# Designing a minibinder for a DUF424 protein

The target is the DUF424 domain-containing protein of a Candidatus Bathyarchaeota archaeon.

Target sequence: MPVVPNRPLGRFRHGRGRGGMAKQEGARREEGLRGFVYINIMTSGLNTIVSICDEELLGRTLREGKLEFRVSEPFYGGQLVDVDTALRIAAEYSVVNMVGKRVVSRAIELGMVHKAAVMYIEGVPHAMILRTWI

Starting binder: DEFPEYILLPAFQQMIAGGASKVEKLSEEDKISTWRVTDKDGKVYIIKFYEDENGDLQLISIRQVEQ

Co-folded model of the target and the binder:
Amino acid sequence: MPVVPNRPLGRFRHGRGRGGMAKQEGARREEGLRGFVYINIMTSGLNTIVSICDEELLGRTLREGKLEFRVSEPFYGGQLVDVDTALRIAAEYSVVNMVGKRVVSRAIELGMVHKAAVMYIEGVPHAMILRTWI
Amino acid sequence: DEFPEYILLPAFQQMIAGGASKVEKLSEEDKISTWRVTDKDGKVYIIKFYEDENGDLQLISIRQVEQ
Repeated sequence: MPVVPNRPLGRFRHGRGRGGMAKQEGARREEGLRGFVYINIMTSGLNTIVSICDEELLGRTLREGKLEFRVSEPFYGGQLVDVDTALRIAAEYSVVNMVGKRVVSRAIELGMVHKAAVMYIEGVPHAMILRTWI
Repeated sequence: DEFPEYILLPAFQQMIAGGASKVEKLSEEDKISTWRVTDKDGKVYIIKFYEDENGDLQLISIRQVEQ
């Protein structure tokens, strides 16, 4: 597949300007304004794997130079839920993949993911947790 | 020989789903462990994890090495 620009996530303005402070934005989180994610639970071979991606990322290809990471629908396409529901479900499984600023940022806030264990692809964070190594 | 780590992320995800033929912890230093993992096709990877206080492994990096 040729390198084709997707809609880069960084084209938004930064919330309310440059601050990045979330206290005012936090007033909207109780109404599901934290956003939505897809969660997919797959049993393959020896493992059950939970894959989560921010709603807007499903089906996109993230690129860095000539390299590609596809947020593929067979892997990440599942039920659309709020971010906290997805992470609550994910906490019950031993292999968790997540991609997107929304889900990864929340996982860090909840202590599920350490920020040093985040990979960035086209500026989009990706995290993977293995609670049992097979 | 080495590939950028995120190009290998889909291959690693598939290996986790299908299982590995061999898994060896090589070292651990400052909560970062290094592992050598052989998939069922015989491909060998060096993987680094952050080991958190609950014993969970969080992926830091992956590279493929020649065998």

All structures here are modeled, and every effect on binding is a prediction drawn from them rather than a measurement.

## The strands and helix

Problem: With the starting binder as the baseline, what would you anticipate from Ser61→Asp?

Solution: A predicted decline. Ser61, on the binder's fourth strand, only grazes target Met119, and the variant has no reliable docked structure. A charge may sit poorly beside that nonpolar side chain.

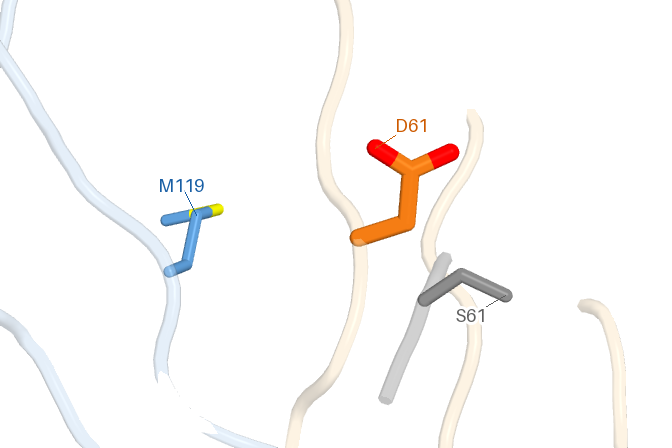
Ser61→Asp near target Met119, with the old side chain gray, the new one orange and target residues blue. The close-ups each come from a single predicted structure, whose polar contacts are dashed; the text follows the consensus of the predictions, so the two can differ.

Problem: What happens to affinity when Ser21→Phe enters the binder?

Solution: Predicted affinity rises. Ser21, on the first strand, has no consistent partner, whereas phenylalanine reaches target Trp133, probably helping to bury its aromatic ring. Binder Ile16 also trades target Leu130 for Ile49. This becomes the baseline.

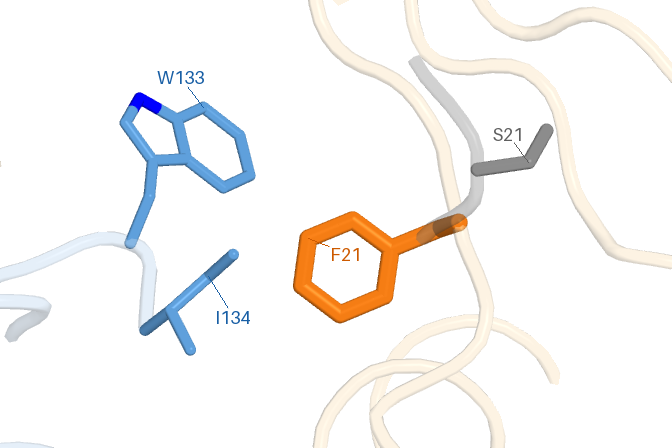
Ser21→Phe with target Trp133 and Ile134.

Problem: How would binding shift if the binder took on Ile16→Leu + Gly19→Leu?

Solution: It is predicted to weaken sharply, with no dependable pose. In the baseline, helix residue Ile16 nestles against target Ile49, Val95 and Trp133, while loop residue Gly19 skims Asn47. Either altered branching or a crowded loop could be responsible.

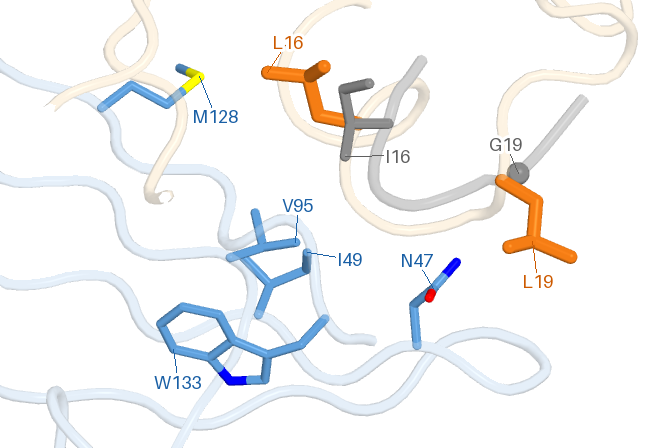
Ile16→Leu + Gly19→Leu with target Asn47, Ile49, Val95 and Trp133.

Problem: Any binding penalty from Ile7→Val?

Solution: None is predicted, and no bonus either. Both side chains rest on target Leu67 from the binder's N-terminal loop, so the extra carbon seems dispensable. The baseline keeps Ile7.

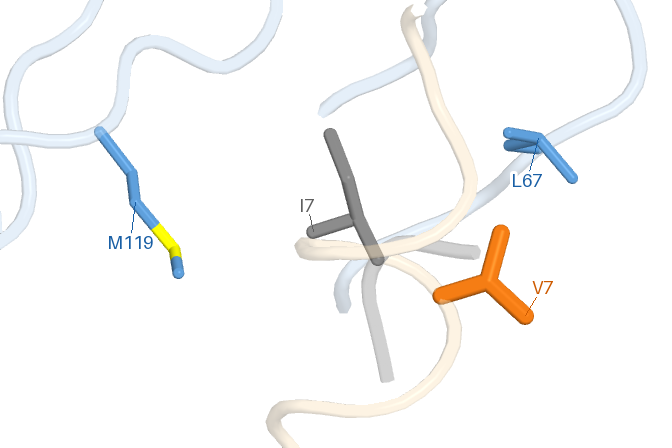
Ile7→Val with target Leu67 and Met119.

Problem: Is the Ile16→Asp + Phe49→Leu + Leu59→Phe variant a stronger binder than the baseline?

Solution: No, it is predicted to be far weaker, and its placement is uncertain. Aspartate brings charge to Ile16's nonpolar surroundings. Binder Phe49, on the third strand, normally meets target Leu130 and Trp133, and Leu59, on the fourth, meets Met119 and Met128. Resizing either could also spoil the fit.

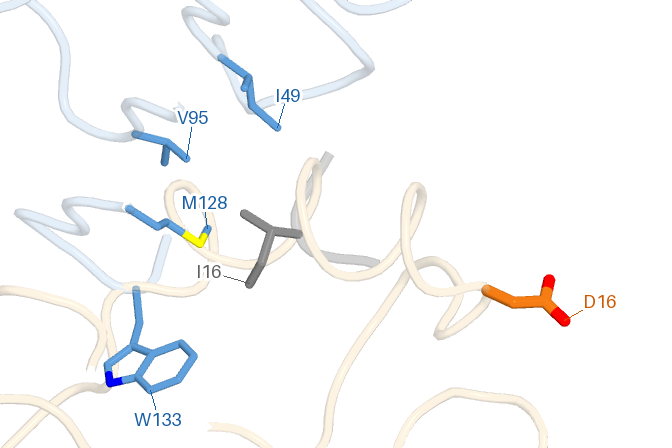
Ile16→Asp, laid onto the earlier pose, with target Ile49, Val95, Met128 and Trp133.

## The N-terminal loop and its surroundings

Problem: For Pro10→Glu, which way does binding move?

Solution: Upward: modeled binding improves. Like proline, glutamate at this helix position touches target Phe69, but it adds a salt bridge to Arg70. That plausibly outweighs binder Ile16 losing its hold on target Asn47 and Ile49. Glu10 joins the baseline.

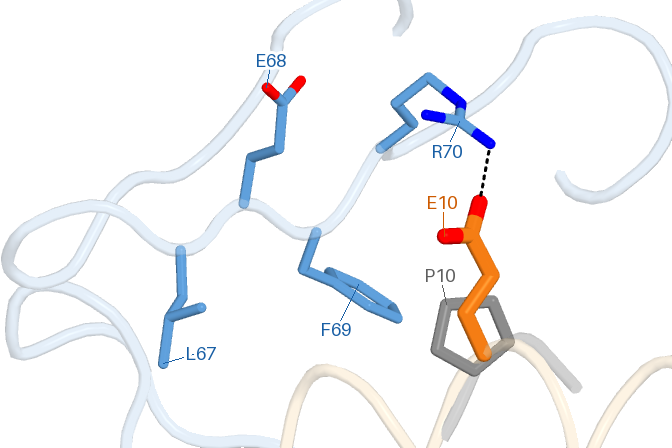
Pro10→Glu with target Phe69 and Arg70.

Problem: If you tried Glu5→Tyr + Ile7→Phe + Tyr50→His, what would you expect?

Solution: A steep predicted decline. The new loop residues keep target Met119 and Leu67, and Tyr5 even hydrogen-bonds to His126. On the binder's strands, however, His50 loses tyrosine's contact with target His114, and Leu59 leaves Met119. Those losses may matter more, though no swap can be singled out.

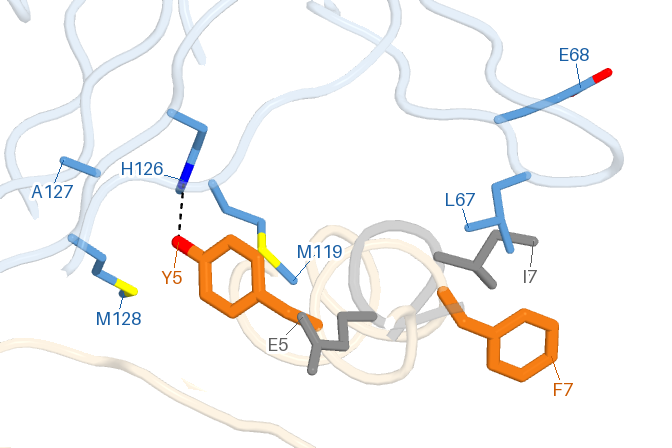
Glu5→Tyr + Ile7→Phe with target Leu67, Met119 and His126.

Problem: What does Leu9→His do to affinity?

Solution: Predicted affinity falls a long way. Leu9, in the helix, lies against target Phe69 and His126. Histidine keeps both, reaches Met119 and hydrogen-bonds to His126, but binder Tyr6 and Glu10 lose packing. Burying a polar ring probably costs more than the bond repays.

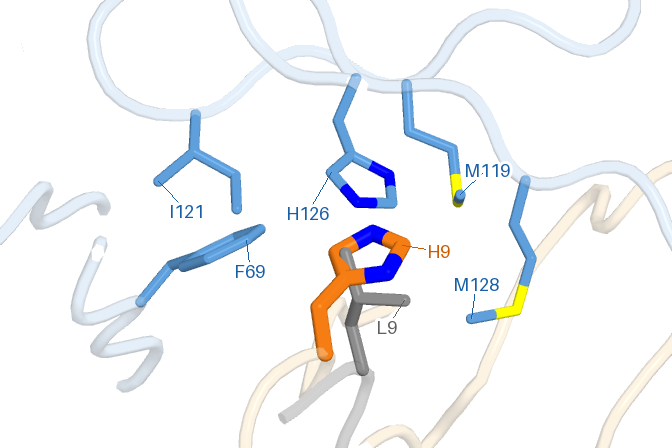
Leu9→His with target Phe69, Met119 and His126.

Problem: How would binding respond to Trp35→Met + Gln58→Leu + Leu59→Met?

Solution: It would likely weaken greatly, and no trustworthy complex emerges. Binder Trp35, on the second strand, contacts target Trp133, and Gln58 hydrogen-bonds to the backbone of target Met112 and His114. Leucine's side chain cannot make such bonds, while the methionines replace an aromatic ring and Leu59's compact branch. Any of these might hurt.

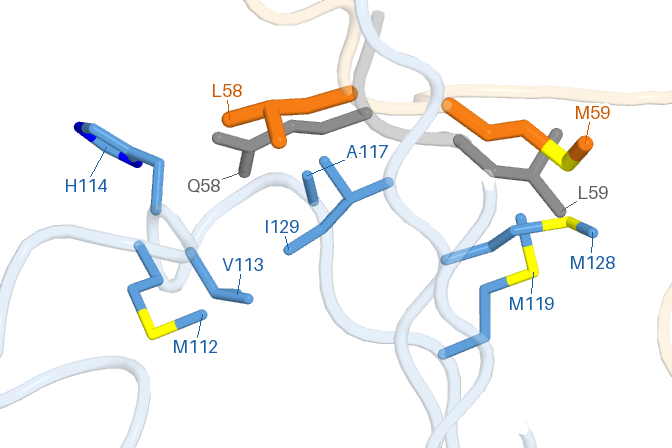
Gln58→Leu + Leu59→Met with target Met112, His114, Met119 and Met128.

Problem: Does Tyr6→Phe carry a binding penalty?

Solution: The prediction shows neither penalty nor bonus. This loop residue gives up a hydrogen bond to the backbone of target Glu64, keeps its packing on Glu64, Leu67 and Ile121, and adds Tyr120. The hydroxyl appears to contribute little overall. The baseline stays.

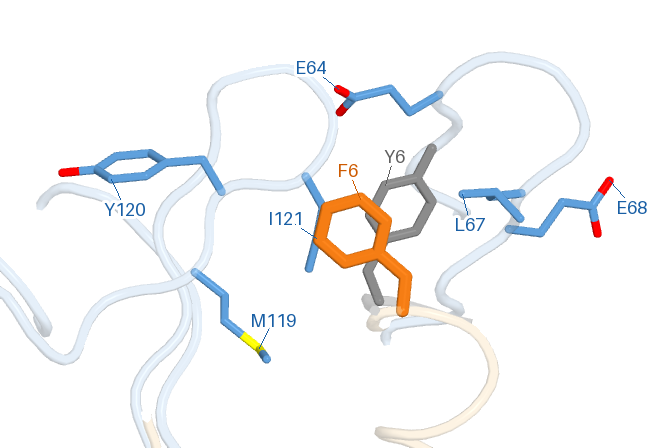
Tyr6→Phe with target Glu64, Leu67, Tyr120 and Ile121.

Problem: Does Ile7→Gln + Phe49→Tyr + Leu59→Ile bind more strongly than the baseline?

Solution: No, much more weakly by prediction, with no convincing pose. Polar groups arrive where the baseline touches target Leu67, Leu130 and Trp133, and the side chain facing Met119 and Met128 changes shape. Their separate effects are unknown.

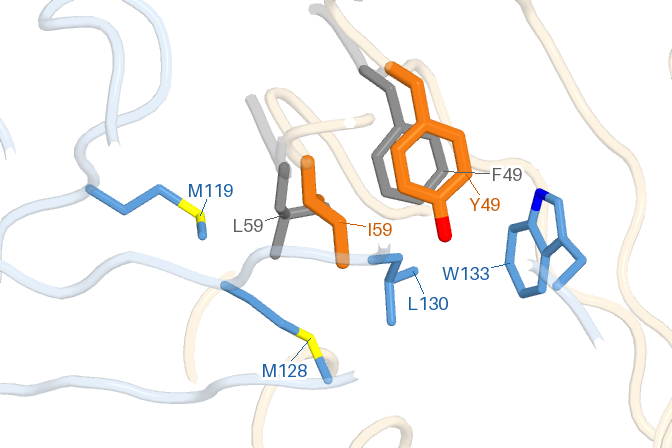
Leu59→Ile + Phe49→Tyr with target Met119, Met128, Leu130 and Trp133.

Problem: In which direction, if any, does Tyr6→Thr + Leu8→Asp move binding?

Solution: Upward, the prediction says. Thr6 surrenders the ring's packing and only brushes target Lys66 and Glu68, while Asp8 forms a salt bridge with Arg70, which the previously unengaged leucine could not. Binder Glu10 loses its own bridge.

The backbone may explain more: binder Ile7 now hydrogen-bonds to the main chain of target Lys66 and Glu68, and Leu9 to that of Glu68, much like a paired strand. Both swaps enter the baseline.

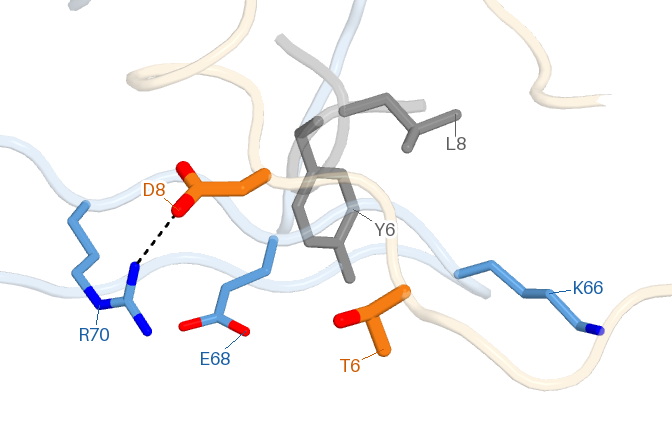
Tyr6→Thr + Leu8→Asp, with the old binder laid onto the new pose, near target Lys66, Glu68 and Arg70.

## The helix and the sheet

Problem: What outcome would you anticipate from Gln13→Pro + Gly18→Glu?

Solution: A decline in computed binding. In the helix, Glu18 gains a hydrogen bond to target Ser44, but Pro13 forfeits glutamine's bonds to Tyr76 and His126. Binder Ile7 also loses its backbone pairing, perhaps because proline distorts the helix. Neither swap is tested alone.

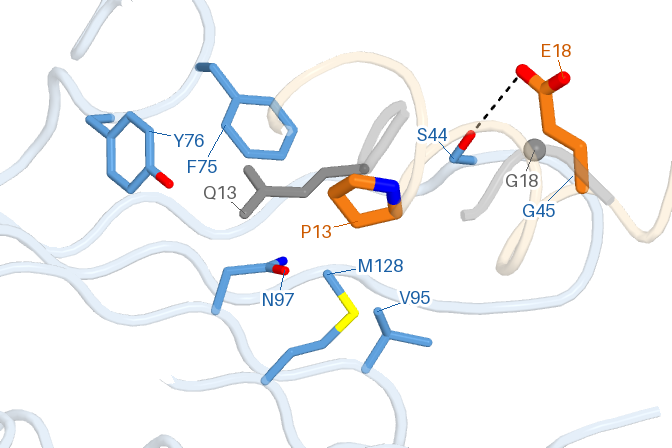
Gln13→Pro + Gly18→Glu with target Ser44, Phe75, Tyr76 and Asn97.

Problem: What becomes of affinity with Glu10→Ile + Leu59→Val?

Solution: Predicted affinity drops sharply. Ile10 retains target Phe75 but loses Phe69 and glutamate's hydrogen bond to Ser72. Val59 still pairs with the backbone of target Met128, yet seems too short to reach Met119. Both losses could contribute.

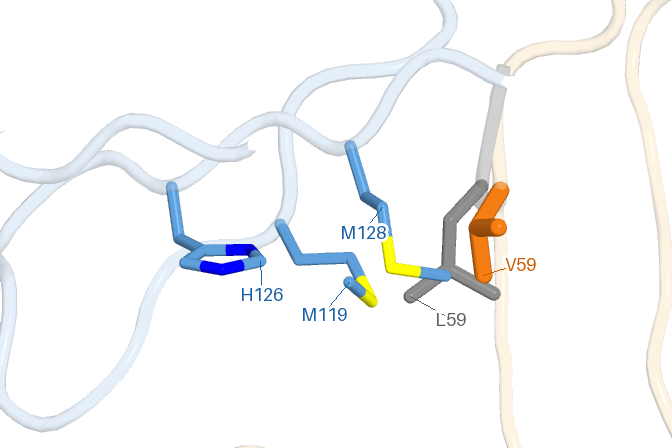
Leu59→Val with target Met119, His126 and Met128.

Problem: How would binding shift with Ile7→Val + Ala17→Leu + Ile60→Val?

Solution: It would probably strengthen. The valines preserve their contacts, including target Leu67 and Ala117 respectively. Ala17's packing is limited to target Ile49, whereas Leu17 spreads from the helix across Met42, Thr43, Ser44, Asn47, Thr48 and Ile49. That coverage is the likeliest cause, although it is not isolated. All three swaps carry forward.

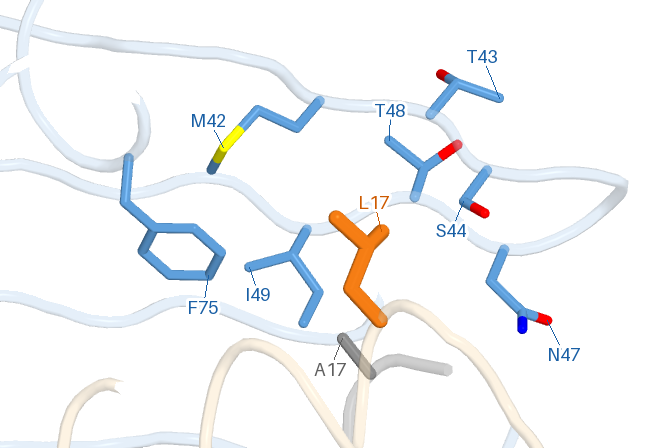
Ala17→Leu with target Met42, Ser44, Asn47 and Ile49.

Problem: Is there a binding penalty for Asp8→Gln + Phe21→Trp?

Solution: Yes, a large predicted one. Gln8 lacks the charge and loses aspartate's now faint contact with target Arg70. Trp21 keeps Trp133 and adds Ile134, while binder Leu57 stops packing against target Leu130. These modest changes do not explain so large a drop. The baseline stands.

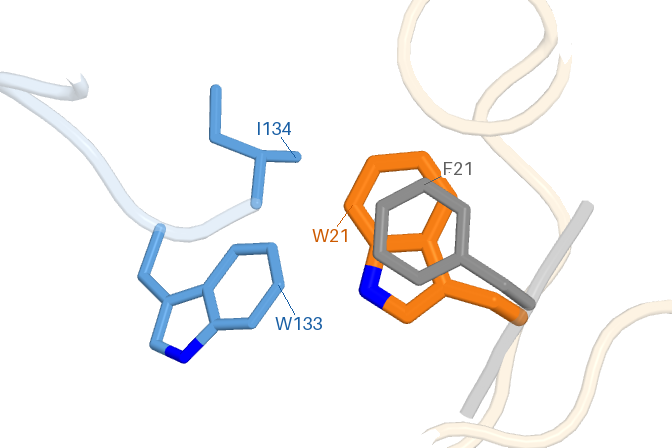
Phe21→Trp with target Trp133 and Ile134.

## The whole interface

The best design combines Tyr6→Thr + Ile7→Val + Leu8→Asp + Pro10→Glu + Ala17→Leu + Ser21→Phe + Ile60→Val. It has a confidently modeled interface and is predicted to bind far better than the start.

Final binder: DEFPETVDLEAFQQMILGGAFKVEKLSEEDKISTWRVTDKDGKVYIIKFYEDENGDLQLVSIRQVEQ

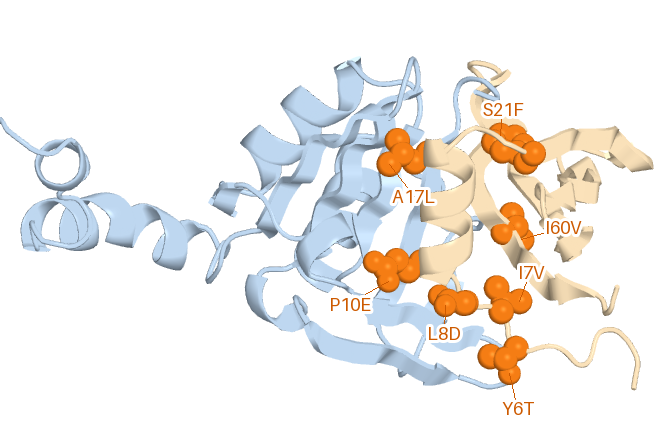
The final complex, with the target pale blue, the binder pale orange and side chains that differ from the start as orange spheres.

The predictions favor backbone pairing at two places: binder Val7 and Leu9 with target Lys66 and Glu68, and binder Leu57 and Leu59 with target Leu130 and Met128. They also favor nonpolar coverage, with Leu9 against target Phe69, Ile16 and Leu17 over target Ile49, and binder Phe21, Trp35 and Phe49 around target Trp133. Binder position 7 accepts isoleucine or valine.

Polar side chains suit sites with a ready partner: binder Glu10 by target Arg70 and Ser72, Gln13 by Tyr76 and His126, Asp56 by Arg131, and Gln58 by the backbone of Met112 and His114.

The models argue against histidine at binder position 9, aspartate at 61 and, less directly, proline at 13. Leu59 looks worth keeping too, since every variant replacing it fares far worse in prediction, though always alongside other swaps.